# Shaping a minibinder against RimM

The target is ribosome maturation factor RimM from Synergistaceae.

Target sequence: MGSDRSRVTVGCIVGTHGIKGSLKLKPLTDYPERFLHMETLYLELPQVKGRHRPPRELKILDVRFQDGKDLFIVTLEGIDTIEMAEDLKGALITVAPEDRVPLEEGVYWIDDIIGLEVVEDETDAVLGVVEDVMPTGSNDVYEVRTPDGVLKMIPATGEVIRKVDLEARQIRVHLLEGLWD

Starting binder: SRRIMVELAKKLFGYTDKQIDDLQEYGILTYEVDEENNILYVRNFRILVTYDMKTKKIEMGPAPR

All structures and binding outcomes here are computed rather than measured.

## The two helices and their neighbours

For the binder's Tyr26Trp/Asn44Leu/Pro64Leu variant, the predicted affinity improves. Tyr26, on the second helix, lies against target Cys12, Val14 and Lys26. Tryptophan trades Cys12 for target Leu71 and adds a backbone hydrogen bond with target Lys89, while the new leucines only graze RimM. The larger ring may cover this patch better, but no replacement is tested alone. All three carry forward.

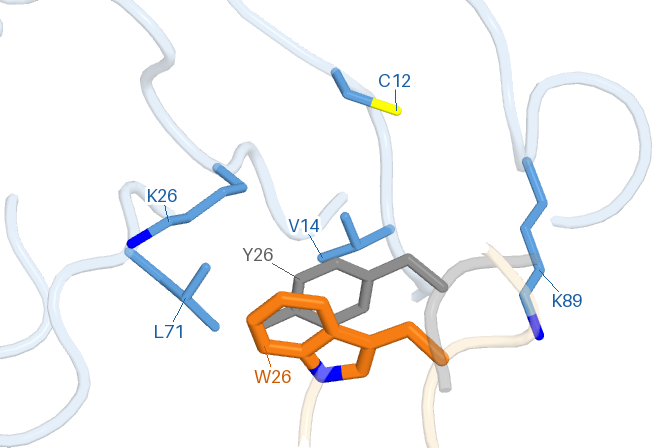
Tyr26Trp, with the old side chain gray, the new one orange, and target residues including Val14, Lys26 and Leu71 blue. Throughout, dashed lines are the polar contacts of just the one model drawn; the description keeps to bonds found in a majority of the models.

Predicted affinity for the Leu12Lys/Phe13Pro variant goes down sharply, and no reliable binding arrangement emerges. Leu12, on the first helix, makes only light contact, but its neighbour Phe13 rests on target Val141 and forms backbone hydrogen bonds with target Ser138 and Asn139. Proline could distort this stretch, though the lysine may also contribute.

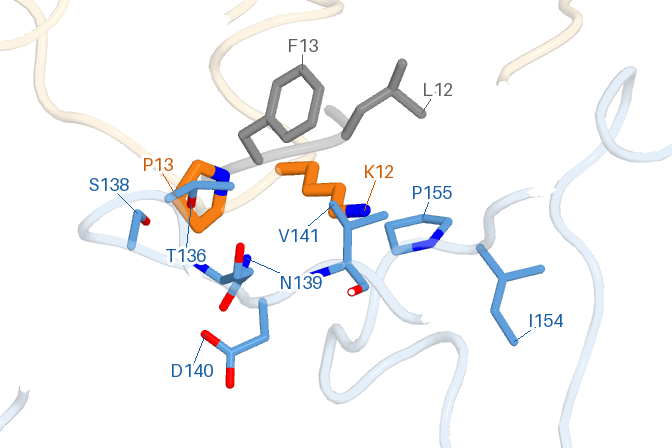
Leu12Lys/Phe13Pro, overlaid on the earlier pose, near target Ser138, Asn139 and Val141.

Set against the best design so far, Phe13Thr/Phe45Met is predicted to bind far more weakly, with no trustworthy placement. Besides the ring at position 13, this removes a loop ring that covers target Cys12, Leu28, Met134 and Thr136. These largely nonpolar surfaces may prefer broad aromatic side chains.

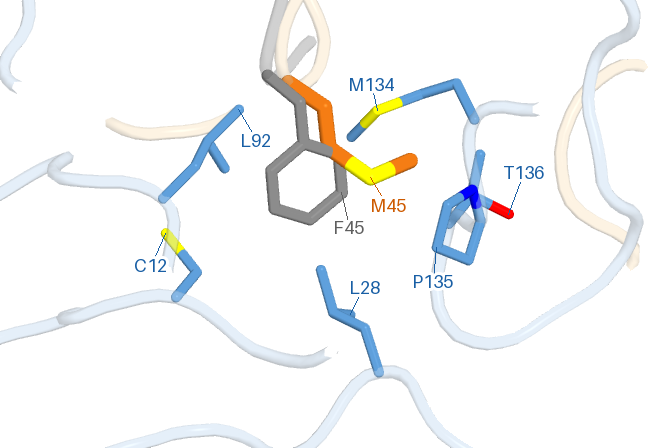
Phe45Met, overlaid on the earlier pose, beside target Cys12, Leu28 and Met134.

## The fourth strand and the loop at position 46

Given Lys56Leu/Met60His/Arg65Trp, expected binding is greatly diminished, and the binder's position becomes uncertain. Lys56 and Arg65 only brush the target, whereas Met60, on the fourth strand, nestles among target Val141, Met153, Pro155 and Leu179. A polar, less flexible histidine plausibly suits that greasy site poorly, although its effect is not isolated.

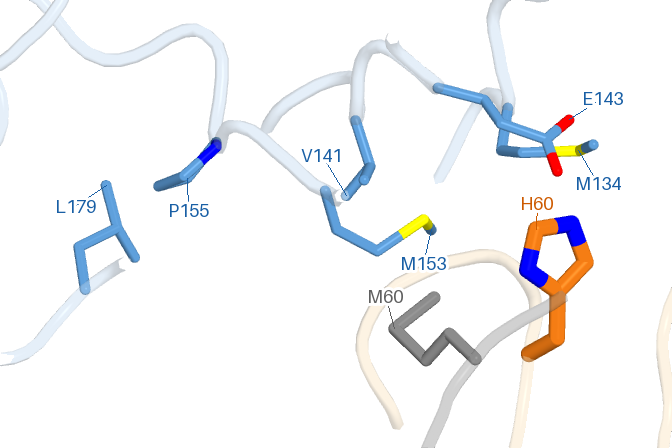
Met60His among target Val141, Met153, Pro155 and Leu179.

As modelled, Leu12Lys/Lys57Glu/Pro62Leu may well bind far less tightly than the best design so far. No dependable complex remains, leaving only the old contacts as clues. Lys57 touches target Asp181, which could repel a glutamate, and Pro62 sits on target Leu151 and Met153. Any of the three replacements could be responsible.

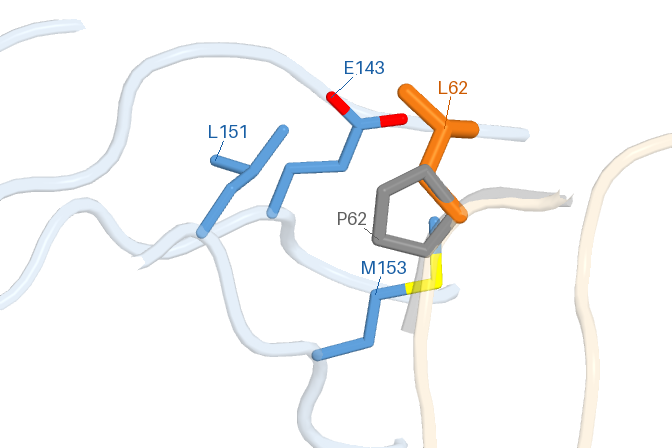
Pro62Leu, overlaid on the earlier pose, with target Glu143, Leu151 and Met153.

For the Arg46Tyr/Arg65Asn variant, the computed affinity declines. In its loop, Arg46 forms salt bridges with target Asp132 and Glu143. Tyrosine keeps contact with target Met134 and reaches target Leu92, but has no charge to offer the acids. That probably matters more than losing the faint touch of binder Arg65.

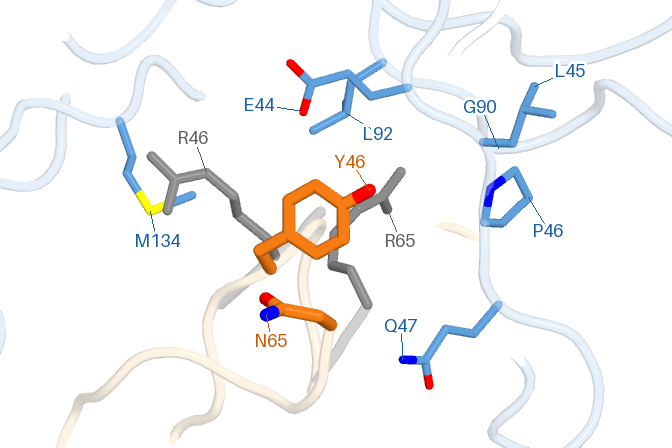
Arg46Tyr/Arg65Asn near target Gln47, Leu92 and Met134.

Predicted affinity for Leu12Ile/Ile58Arg/Arg65Glu goes down. Ile58, on the fourth strand, leans on target Leu179 and hydrogen bonds backbone to backbone with target Gly178. Arginine merely skims that loop. Losing this anchor may outweigh the firmer contact that binder Ile12 makes with target Pro155.

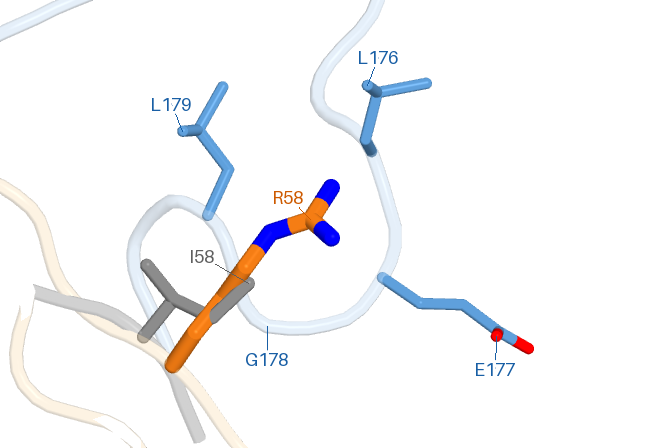
Ile58Arg alongside target Leu176, Glu177, Gly178 and Leu179.

## The helices and the contacting loops

Compared with the best design so far, Trp26Asp is predicted to bind much more weakly, without a convincing pose. This single replacement shows that position 26 matters. A short, charged aspartate presumably cannot cover target Val14 and Leu71 as the ring does, and nearby target Lys26 evidently does not compensate.

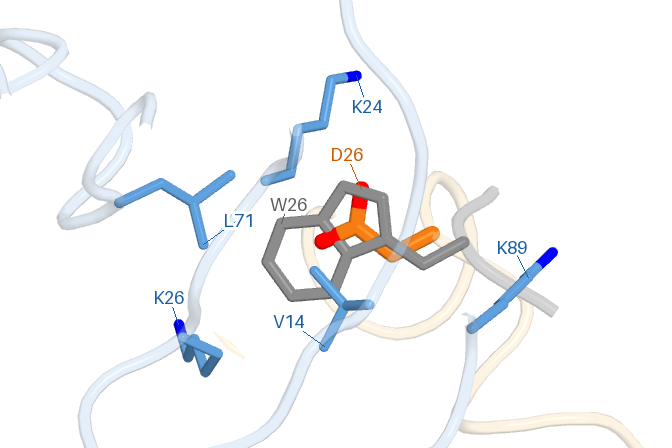
Trp26Asp with target Val14, Lys26, Leu71 and Lys89.

Given Arg46His, modelled binding is severely diminished, and the binder cannot be placed reliably. Histidine is shorter than arginine and mostly neutral, so it is unlikely to sustain the salt bridges with target Asp132 and Glu143. Together with the tyrosine design, this suggests a need for a long, positive side chain.

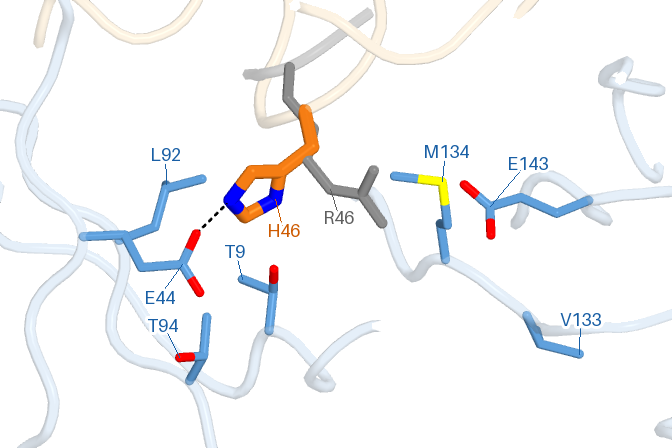
Arg46His near target Glu44, Met134 and Glu143.

Taken alone, Gly14Leu may well bind more tightly than the best design so far, according to the prediction. Just past the first helix, glycine makes a backbone hydrogen bond with target Ser138. Leucine instead reaches target Thr157, and backbone bonding with target Asn139 shifts from binder Phe13 to Leu12. The added side-chain packing probably repays the lost bonding, and Leu14 is kept.

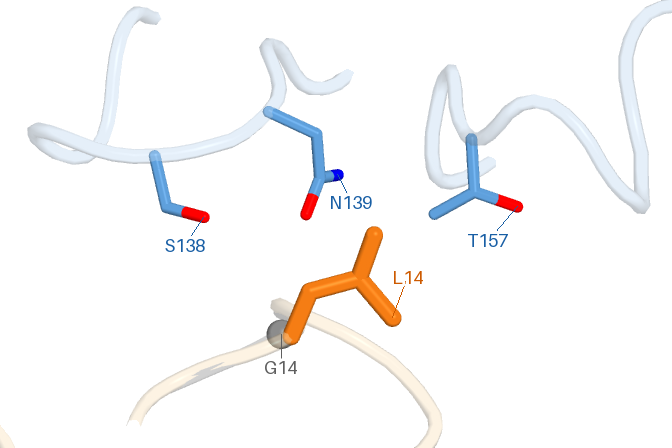
Gly14Leu beside target Ser138, Asn139 and Thr157.

For the Leu12Trp variant, the predicted affinity declines steeply. Tryptophan gains contacts with target Pro155, Leu176 and Leu179 but gives up the backbone bond with target Asn139. Meanwhile, binder Lys11 loses target Leu176, and binder Met60 loses target Val141 and Leu179. The bulky ring appears to win its place by displacing its neighbours.

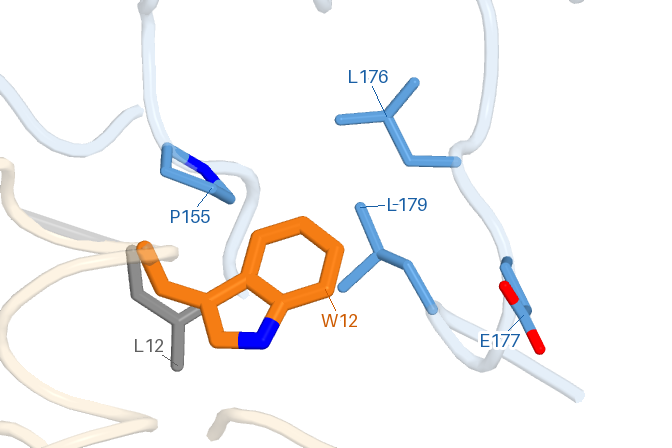
Leu12Trp with target Pro155, Leu176 and Leu179.

## The surface around target Met134 and Met153

Predicted affinity for Gly61Val stays about the same. Like glycine, valine at this fourth-strand position hardly engages target Leu151 and Met153, so its extra carbons seem to find nothing useful. The best design so far retains glycine.

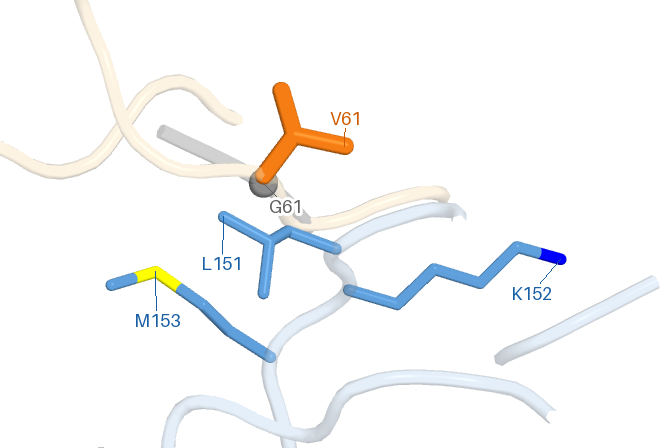
Gly61Val near target Leu151, Lys152 and Met153.

Next to the best design so far, Trp26Arg/Lys57Arg/Pro62Arg is computed to bind far more weakly, with no credible docking. Two replacements put charge where rings meet nonpolar groups: Trp26 on target Val14 and Leu71, and Pro62 on target Leu151 and Met153. Either could be costly, but the three effects cannot be separated.

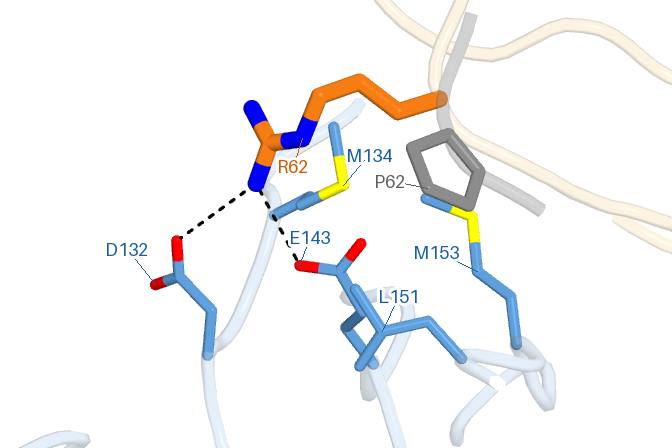
Pro62Arg with target Glu143, Leu151 and Met153.

Given Ile47Ala/Lys56Asn/Lys57Gln, expected binding is much diminished, and the pose is unresolved. Ile47, on the third strand, fits against target Met134, Val141 and Met153, where alanine would probably leave a gap. Removing the lysines, including Lys57 beside target Asp181, may add to the loss.

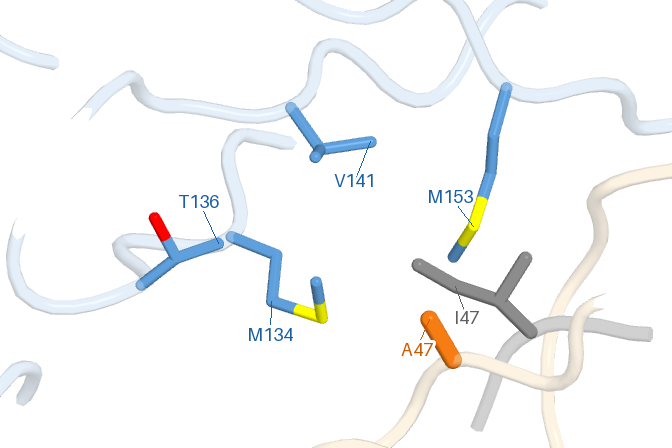
Ile47Ala facing target Met134, Thr136, Val141 and Met153.

In the prediction, Phe45Tyr/Gly61Tyr may well bind more tightly than the best design so far. Tyr45 preserves the phenylalanine's contacts and adds target Leu92. Tyr61 lies against target Lys152, which valine does not reach, and binder Glu59 gains a salt bridge with that lysine. Either ring could be helping by widening the interface, and both are kept.

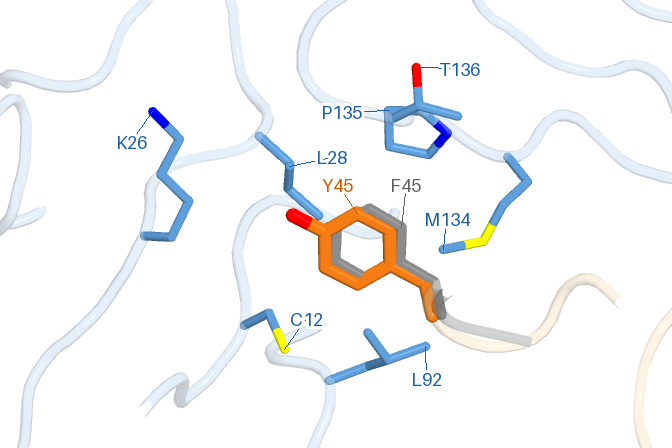
Phe45Tyr among target Cys12, Leu28, Leu92, Met134 and Thr136.

## The whole interface

The best design overall carries Gly14Leu/Tyr26Trp/Asn44Leu/Phe45Tyr/Gly61Tyr/Pro64Leu. Its interface is confidently modelled, and its predicted binding is far better than the starting binder's.

Final binder: SRRIMVELAKKLFLYTDKQIDDLQEWGILTYEVDEENNILYVRLYRILVTYDMKTKKIEMYPALR

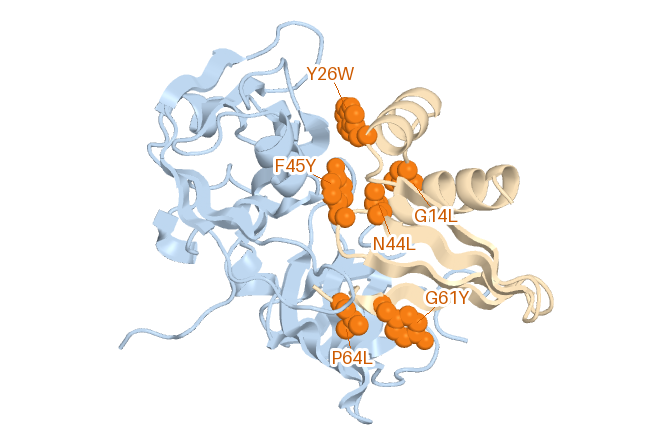
The final complex, with RimM pale blue, the binder pale orange, and side chains that differ from the start as orange spheres.

The predictions favor a nonpolar centre, with binder Ile47, Met60 and Pro62 gathered around target Met153, flanked by aromatic rings at binder positions 13, 26 and 45. They also favor arginine at 46 facing target Asp132 and Glu143, leucine at 14 reaching target Thr157, isoleucine at 58 against target Leu179, and possibly tyrosine at 61 along target Lys152. Single replacements support the preferences at 14, 26 and 46, while the others rest on contacts and combined replacements.

The predictions argue against aspartate at binder position 26, removing the charge at 46 and, less certainly, shrinking the nonpolar anchors or making them polar. They also disfavor tryptophan at 12, where new contacts come at the expense of existing ones.